A phenylalanine on a loop is the only aromatic residue in this site on a DUF3747 domain-containing protein from Cyanophyceae. Around it lie several strands, a short helix and a proline-rich stretch.

Target sequence: MLKQRLHSLGLLTLTCISLGIGSGPAWGSQFGQKDVDQTKYAVVAMPIARGGYKLLVVEQVSNKRPCWAENGVQPTVIDPLLATFDFTGICGRSMDSNGYSIRVEQQDLGMEYRLSVEQQENELYLVGVRNRGGVEAKMVIGRTNGLVPGAFLKINLEPNWRITRRTFEERTLGHVYFTSDSIQAAFTPAAIQANPAPPATPVVSQTDAPVSPNTPTLPKPQAPQPITN

Starting minibinder, 91 residues: DSFEELKKAMSKFFEEMEKFYKKHGKDEKFNEIYDDFKEADSLEDLYEILSESYNAIQELIDDDDDDDQDLKLLRMAIRSFLMVMRAEEEE

Structure prediction before any mutation:
Amino acid sequence: MLKQRLHSLGLLTLTCISLGIGSGPAWGSQFGQKDVDQTKYAVVAMPIARGGYKLLVVEQVSNKRPCWAENGVQPTVIDPLLATFDFTGICGRSMDSNGYSIRVEQQDLGMEYRLSVEQQENELYLVGVRNRGGVEAKMVIGRTNGLVPGAFLKINLEPNWRITRRTFEERTLGHVYFTSDSIQAAFTPAAIQANPAPPATPVVSQTDAPVSPNTPTLPKPQAPQPITN
Amino acid sequence: DSFEELKKAMSKFFEEMEKFYKKHGKDEKFNEIYDDFKEADSLEDLYEILSESYNAIQELIDDDDDDDQDLKLLRMAIRSFLMVMRAEEEE
């Protein structure tokens, strides 16, 4: 009696799965991606008051005012310039999964993976973590290359990761993708670099002002420090 | 809760800020801001205090011909607190 009812339930479940095949996936396939100027984006680890870090993505939409500044190396501290002016039409800002997700091999993985900022020893990692937990490896998307407690820190993307923008019917949307072209590469992080010597020739970034050789190390500005008891 | 933890973090910021107000002979202005901070009891109060602190630091920067990097770091810290406040407000 119980086995027959379980078999009947199993058959009904199989029938429902078959009926669902034709309608489920077409919705998500309408979104595309557009490559963008990577220098127009800052990927940032933002400390939060209750402890831990939140992912912040800032876009330089127009050149009217700088949206952020960078200070130092290994790690690079982010000054969130957009915090103190009306950035409407000048900067873009995404701070949660409504504003950003993971896309691999032109597949939006936002339903399966979440973006998380995790500390490992003396730096922060941007990782993709499966929503339903499991033993599967994490995607390593980027790292800070150092840690200054309480500071906003630049996340440097791993070589096989880049920013793209969501598109719909050739229209560019506000949603930001962390994008890789290969699922295998997405799960194969680059080797951790030892602190490389500075280049023999000066490297001048277009957004960095020249700094004297004696510029102080990026201090620990008293940005919000996560304190959890 | 967010208010208590943010106010605790801002207390350390005000310790650093006091040093620079003394250096610039502006103790009275610091004491005014700090008195308001001690009385703060909401996220809105903290936002107003951060805005007042930003304006006051910016005034010191504008008046200072020496391009004081420590004032710029305090200004960056205030921007960082304001970003956290905007994030908490949007949640």

All structures and binding effects here were computed rather than measured, and they could be mistaken.

The starting binder made most of its contacts through helix 4. Its Met83 lay against the target's loop phenylalanine, Phe152, while its Arg79, Glu88, Glu90 and Glu91 formed salt bridges with target Asp79, Arg50, Arg93 and Lys54, respectively. Each candidate carried mutations in the binder and was compared with the parent sequence, the best design up to that point.

Tyr54→Phe + Met76→Tyr + Ser80→Phe left a far weaker predicted binder, and the parent sequence stayed. The candidate had no reliable pose. In the parent, Tyr54 on helix 3 hydrogen-bonded to target Thr84, which phenylalanine cannot do. On helix 4, Met76 lay against target Val77 and Asp79, and Ser80 against target Phe152 and Ala223, so two new rings there may have crowded the interface.

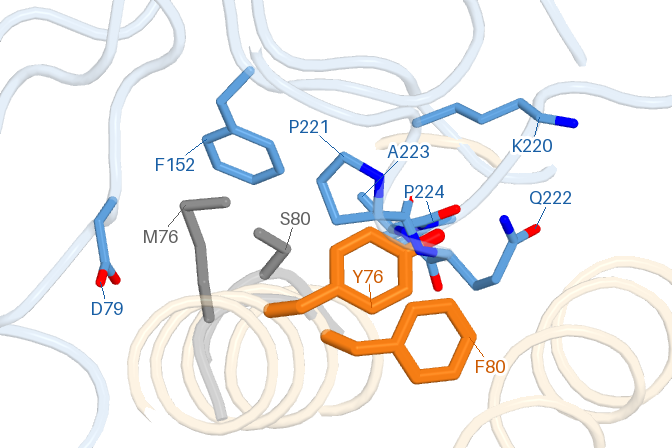
Met76→Tyr and Ser80→Phe overlaid on the parent pose near target Asp79 and Phe152, with old side chains gray, new ones orange and target residues blue, as in all close-ups. The close-ups each come from a single predicted structure, whose polar contacts are dashed; the discussion ignores those that don't recur across predictions.

In the Ala9→Val + Leu73→Met + Met76→Phe candidate, predicted recognition of the target was far poorer, and it was dropped. No dependable placement emerged. Ala9 on helix 1 and Leu73 on helix 4 had only grazed the target. A rigid ring may fit against target Val77 and Asp79 less easily than flexible Met76, although neither aromatic replacement was tested alone.

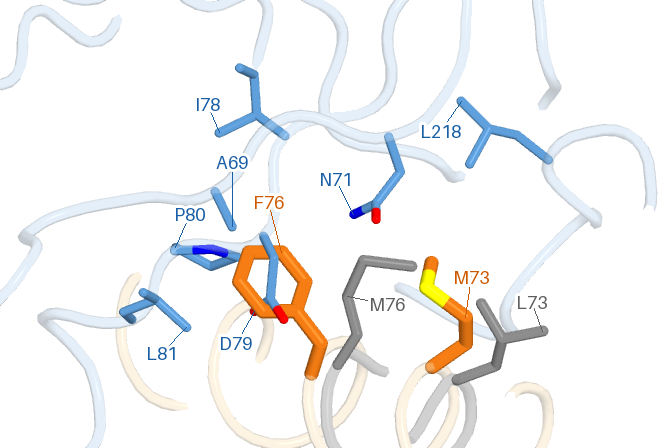
Met76→Phe and Leu73→Met overlaid on the parent pose, with target Asp79, Pro80 and Leu218.

Set against the parent sequence, Ala77→Leu + Arg79→Ile + Glu91→Asp was predicted to bind far more weakly and was discarded. Its pose was uncertain. Ala77 had only brushed the proline-rich stretch, but Arg79 had paired with target Asp79 and hydrogen-bonded to target Thr84, both impossible for isoleucine. Shortening loop residue Glu91 may also have strained its salt bridge to target Lys54.

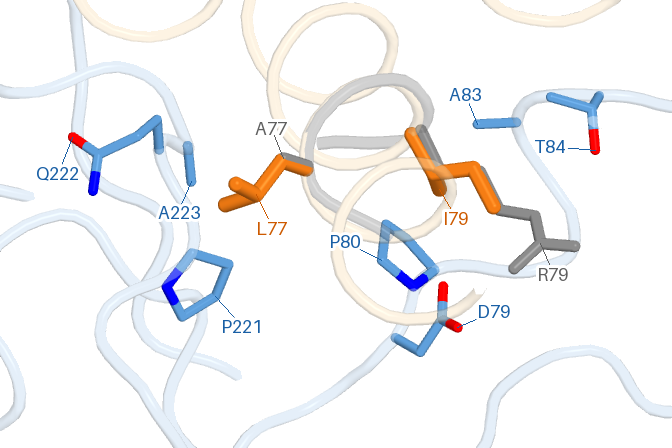
Arg79→Ile and Ala77→Leu overlaid on the parent pose, with target Asp79, Thr84 and Pro221.

For Glu5→Asp + Lys8→Arg + Glu18→Tyr, the computed verdict was stabilizing for binding, and this became the parent sequence. All three sat on helix 1. Asp5 touched target Ala49 as Glu5 had, and positions 8 and 18 had no lasting contact before or after. The pose shifted and brought binder Leu74 onto target Leu218. That hydrophobic contact may have helped, but the mutated residues' own contacts did not explain the gain.

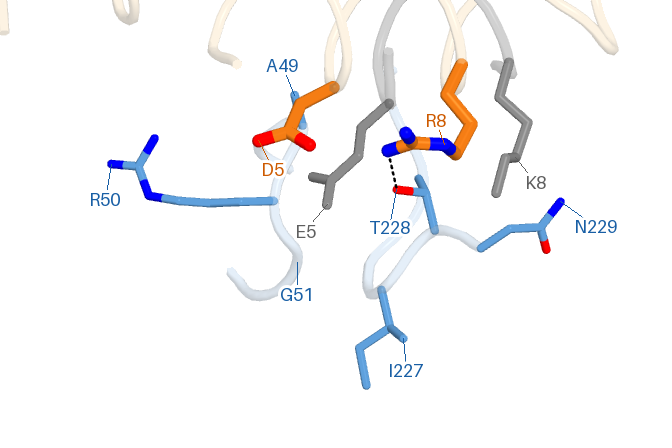
Glu5→Asp and Lys8→Arg, with target Ala49, Arg50 and Ile227.

Under Phe13→Ile + Tyr21→Arg + Arg79→Tyr, modelled binding was far worse, so the parent sequence was kept. The candidate could not be placed with confidence. On helix 1, Phe13 had skimmed target Pro219 and Tyr21 had made no steady contact. Losing Arg79 was the likelier cause, since tyrosine offers no positive charge to target Asp79.

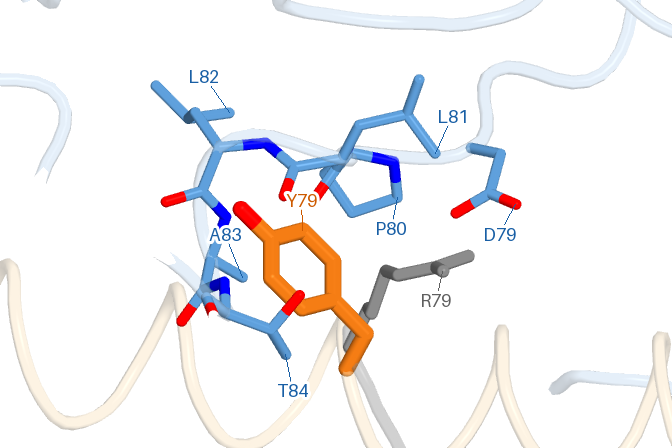
Arg79→Tyr overlaid on the parent pose, with target Asp79 through Thr84.

There was reason to expect that Asp35→Asn + Ala77→Phe + Met83→Phe made binding stronger, and all three were carried forward. Met83 had packed against target Leu56, Pro80, Leu82, Ala83, Arg93 and Phe152. Phe83 kept these and also reached target Met46 and Met95, suggesting that a broad ring filled this largely hydrophobic pocket better. Phe77 met target Ala151 and Pro216, where alanine had touched Pro221, while position 35 on helix 2 stayed out of contact. Either ring could have contributed. The gain came despite a pose shift that cost binder Tyr54 and Arg79 their hydrogen bonds to target Thr84.

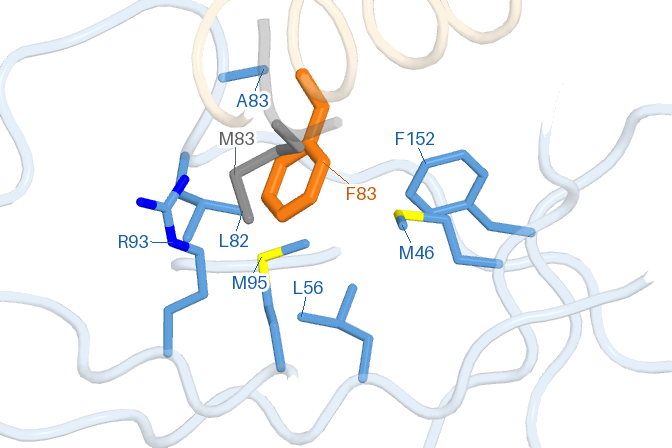
Met83→Phe among target Met46, Leu56, Met95 and Phe152.

Asp70→Asn + Arg79→Lys + Glu90→Lys left the binder far weaker in the prediction, and it was set aside. No credible pose was found. Asp70 on helix 4 had made no steady contact. Lys79 kept the charge suited to target Asp79 but lacked arginine's reach and flat guanidinium group. Lys90 put a positive charge where glutamate had paired with target Arg93, so repulsion could also account for the loss.

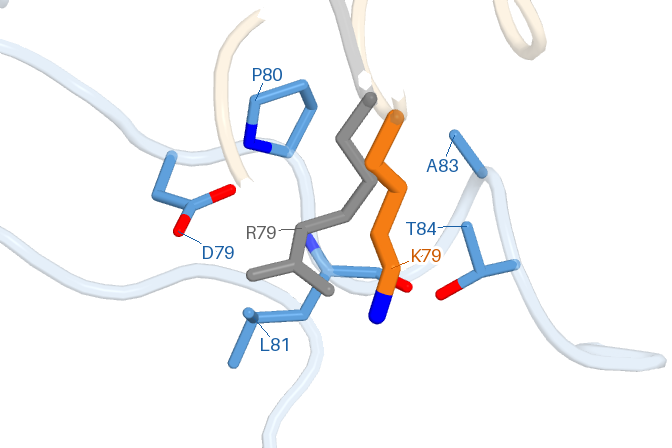
Arg79→Lys overlaid on the parent pose, with target Asp79, Leu81 and Thr84.

With Glu16→Pro + Phe83→Leu + Glu90→Ser, computed recognition was far poorer than in the parent sequence, which was retained. The pose was again unresolved, and each mutation was suspect. Proline could have kinked helix 1 where Glu16 lay on target Leu218, leucine offered the pocket less surface, and serine could not form the salt bridge to target Arg93.

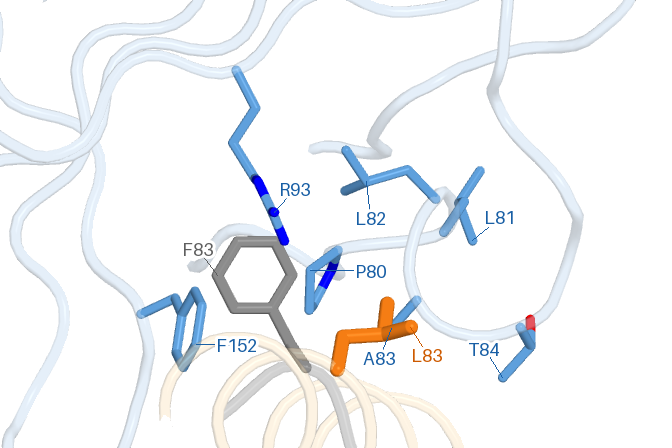
Phe83→Leu overlaid on the parent pose, with target Pro80, Arg93 and Phe152.

Compared with the parent sequence, Glu16→Asp + Ser80→Val + Phe83→Tyr was predicted to bind far more weakly and was not kept. It had no trustworthy pose. Aspartate shortened the side chain that had touched target Leu218, branched valine may have crowded target Phe152 where serine had fitted, and tyrosine brought a hydroxyl to a mostly nonpolar pocket. Their effects could not be separated.

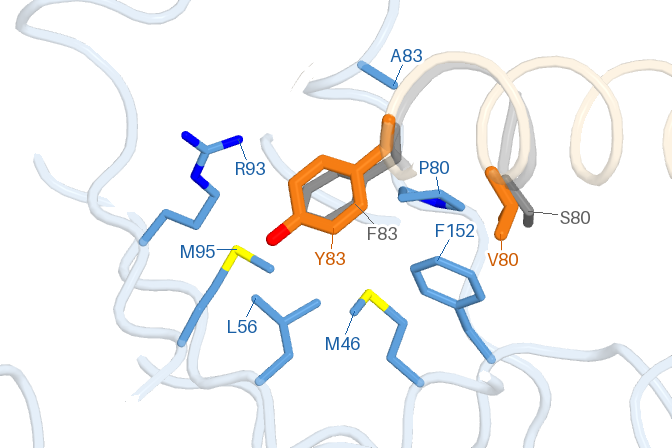
Phe83→Tyr and Ser80→Val overlaid on the parent pose, with target Met46, Arg93 and Phe152.

The mutations Leu6→Met + Asp68→Ala + Leu82→Ile were computed to stabilize binding and formed the next parent sequence. Their own contacts were unchanged: position 6 on helix 1 rested on target Ala49, while on helix 4 position 68 made no steady contact and position 82 grazed target Ala83 and Thr84. The benefit may have come from a shifted pose, in which binder Val84 reached target Met46 and binder Glu88 hydrogen-bonded to the backbone of target Ala49.

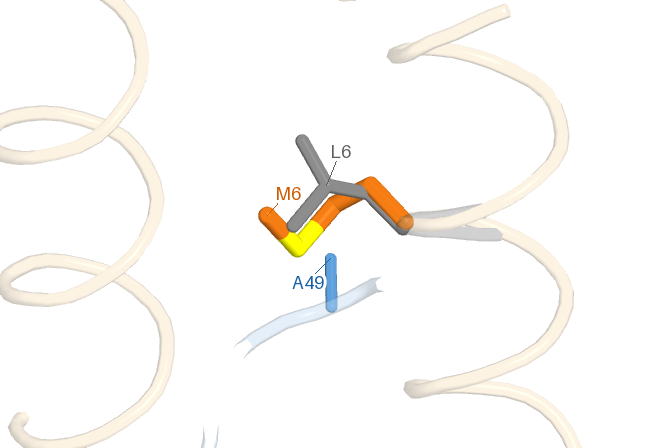
Leu6→Met beside target Ala49.

Under Lys38→Gln + Ser42→Thr + Leu73→Met, predicted binding was essentially unaffected, and the parent sequence stood. Position 38 on helix 2 and position 42 in a loop had no regular target contact in either form. Met73 gave up only a glancing touch on target Leu218. The pose moved, but these peripheral positions appeared to tolerate conservative changes.

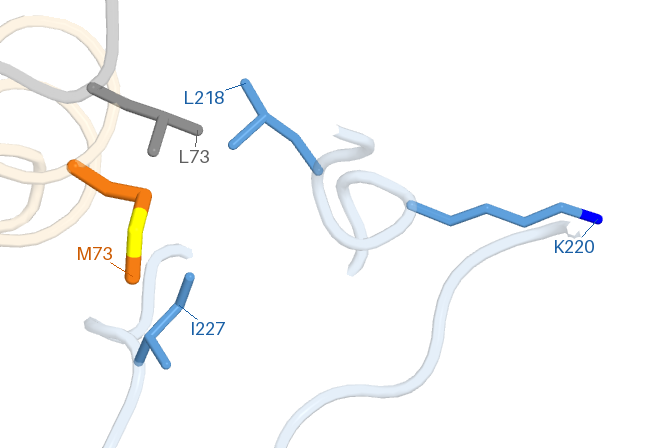
Leu73→Met, with target Leu218, Lys220 and Ile227.

Lys7→Ala + Phe81→Ser + Ala87→Val was expected to make binding weaker, and it was not adopted. Val87 on helix 4 added target Met46 to alanine's contact with target Met95, and positions 7 and 81 had no steady contact before or after. As the pose shifted, binder Arg79 regained its hydrogen bond to target Thr84 and binder Ser80 met target Pro80, but binder Met6 left target Ala49. These contacts did not readily explain the loss. Removing the large Phe81 may have loosened the binder's own packing.

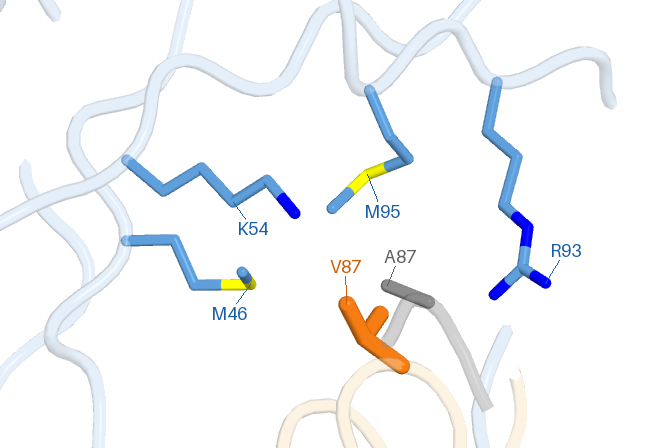
Ala87→Val, with target Met46, Lys54, Arg93 and Met95.

Phe13→Gln + Tyr54→Leu + Phe83→Leu left a far weaker modelled binder and was rejected. Leu83 held only target Pro80, Ala83 and Phe152, losing Met46, Leu56, Leu82, Arg93 and Met95, which suggested an underfilled pocket. Gln13 lost the contact that Phe13 had made with target Pro221, while Leu54 still touched target Thr84. In the shifted pose, binder Ile82 settled against target Ala83, but binder Glu88 lost its backbone hydrogen bond to target Ala49.

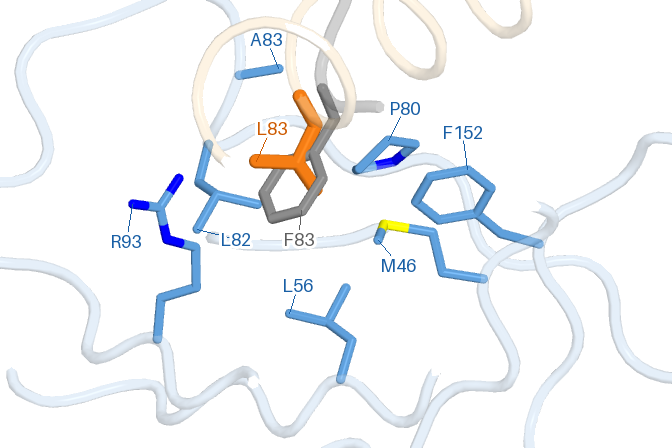
Phe83→Leu, with target Met46, Leu56, Pro80 and Phe152.

In the Arg8→His + Asp70→Asn + Phe77→Tyr candidate, predicted recognition was about equal to that of the parent sequence, which remained in place. The pose shifted, His8 lost arginine's contact with target Pro224, and Asn70 left target Leu218 to graze Thr215 and Pro216. Tyr77 kept target Ala151 and exchanged Pro221 for Gly150. These contacts with the proline-rich stretch seemed dispensable, and either ring appeared to serve at position 77.

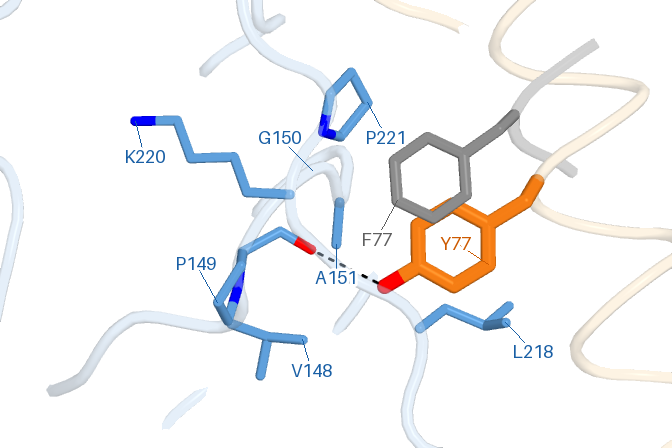
Phe77→Tyr, with target Gly150, Ala151 and Pro221.

Against the parent sequence, Asp70→Glu + Phe83→Tyr + Glu91→Tyr was predicted to bind more weakly and was passed over. The pose moved, and Tyr83 kept most of the pocket and hydrogen-bonded to target Arg93 but lost target Pro80. Glu70 no longer touched target Leu218, and Tyr91 gave up the salt bridge to target Lys54. The new hydrogen bond apparently did not repay these losses, though the hydroxyl's own effect was not isolated.

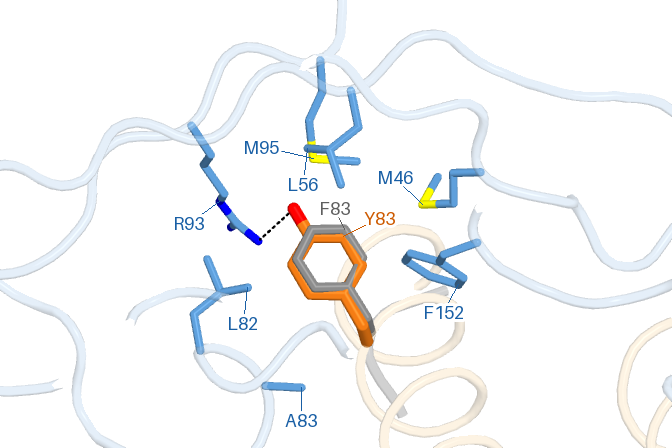
Phe83→Tyr, with target Leu56, Arg93, Met95 and Phe152.

The best design overall combined Glu5→Asp + Leu6→Met + Lys8→Arg + Glu18→Tyr + Asp35→Asn + Asp68→Ala + Ala77→Phe + Leu82→Ile + Met83→Phe. It was predicted to bind far better than the starting design, with a confidently modelled interface.

Final sequence: DSFEDMKRAMSKFFEEMYKFYKKHGKDEKFNEIYNDFKEADSLEDLYEILSESYNAIQELIDDDDDDAQDLKLLRMFIRSFIFVMRAEEEE

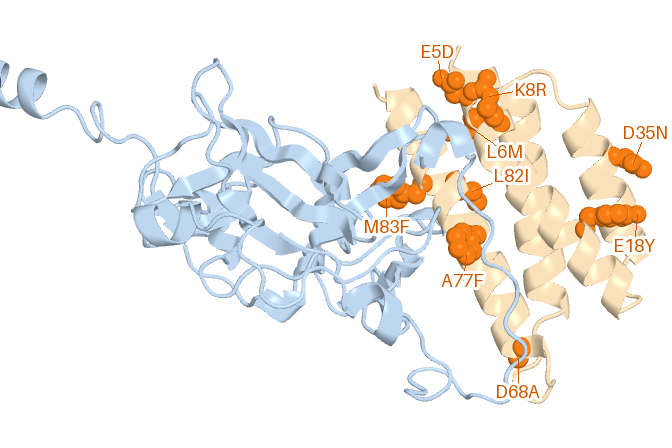
The final complex, with the target pale blue, the binder pale orange and side chains that differ from the start as orange spheres.

Since every candidate carried several mutations, the preferences at single positions remained inferences. The predictions favored a binder anchored by helix 4, with phenylalanine at position 83 filling the pocket around target Met46, Leu56, Met95 and Phe152. Beside it they favored small Ser80 against target Phe152, flexible Met76 over target Val77, and an aromatic ring at position 77 against target Ala151. Around this core, the favored binder matched the target's charges, with Arg79 for target Asp79, Glu90 for target Arg93 and Glu91 for target Lys54, while its Glu88 bonded to the backbone of target Ala49.

The changes to avoid were those seen only in candidates with poorer predicted binding: any replacement of Arg79, even lysine; leucine or tyrosine at position 83; rings at position 76; larger side chains at position 80; and loss of the glutamates at positions 90 and 91. Binder positions 8, 38, 42, 70 and 73 appeared to leave more room for change.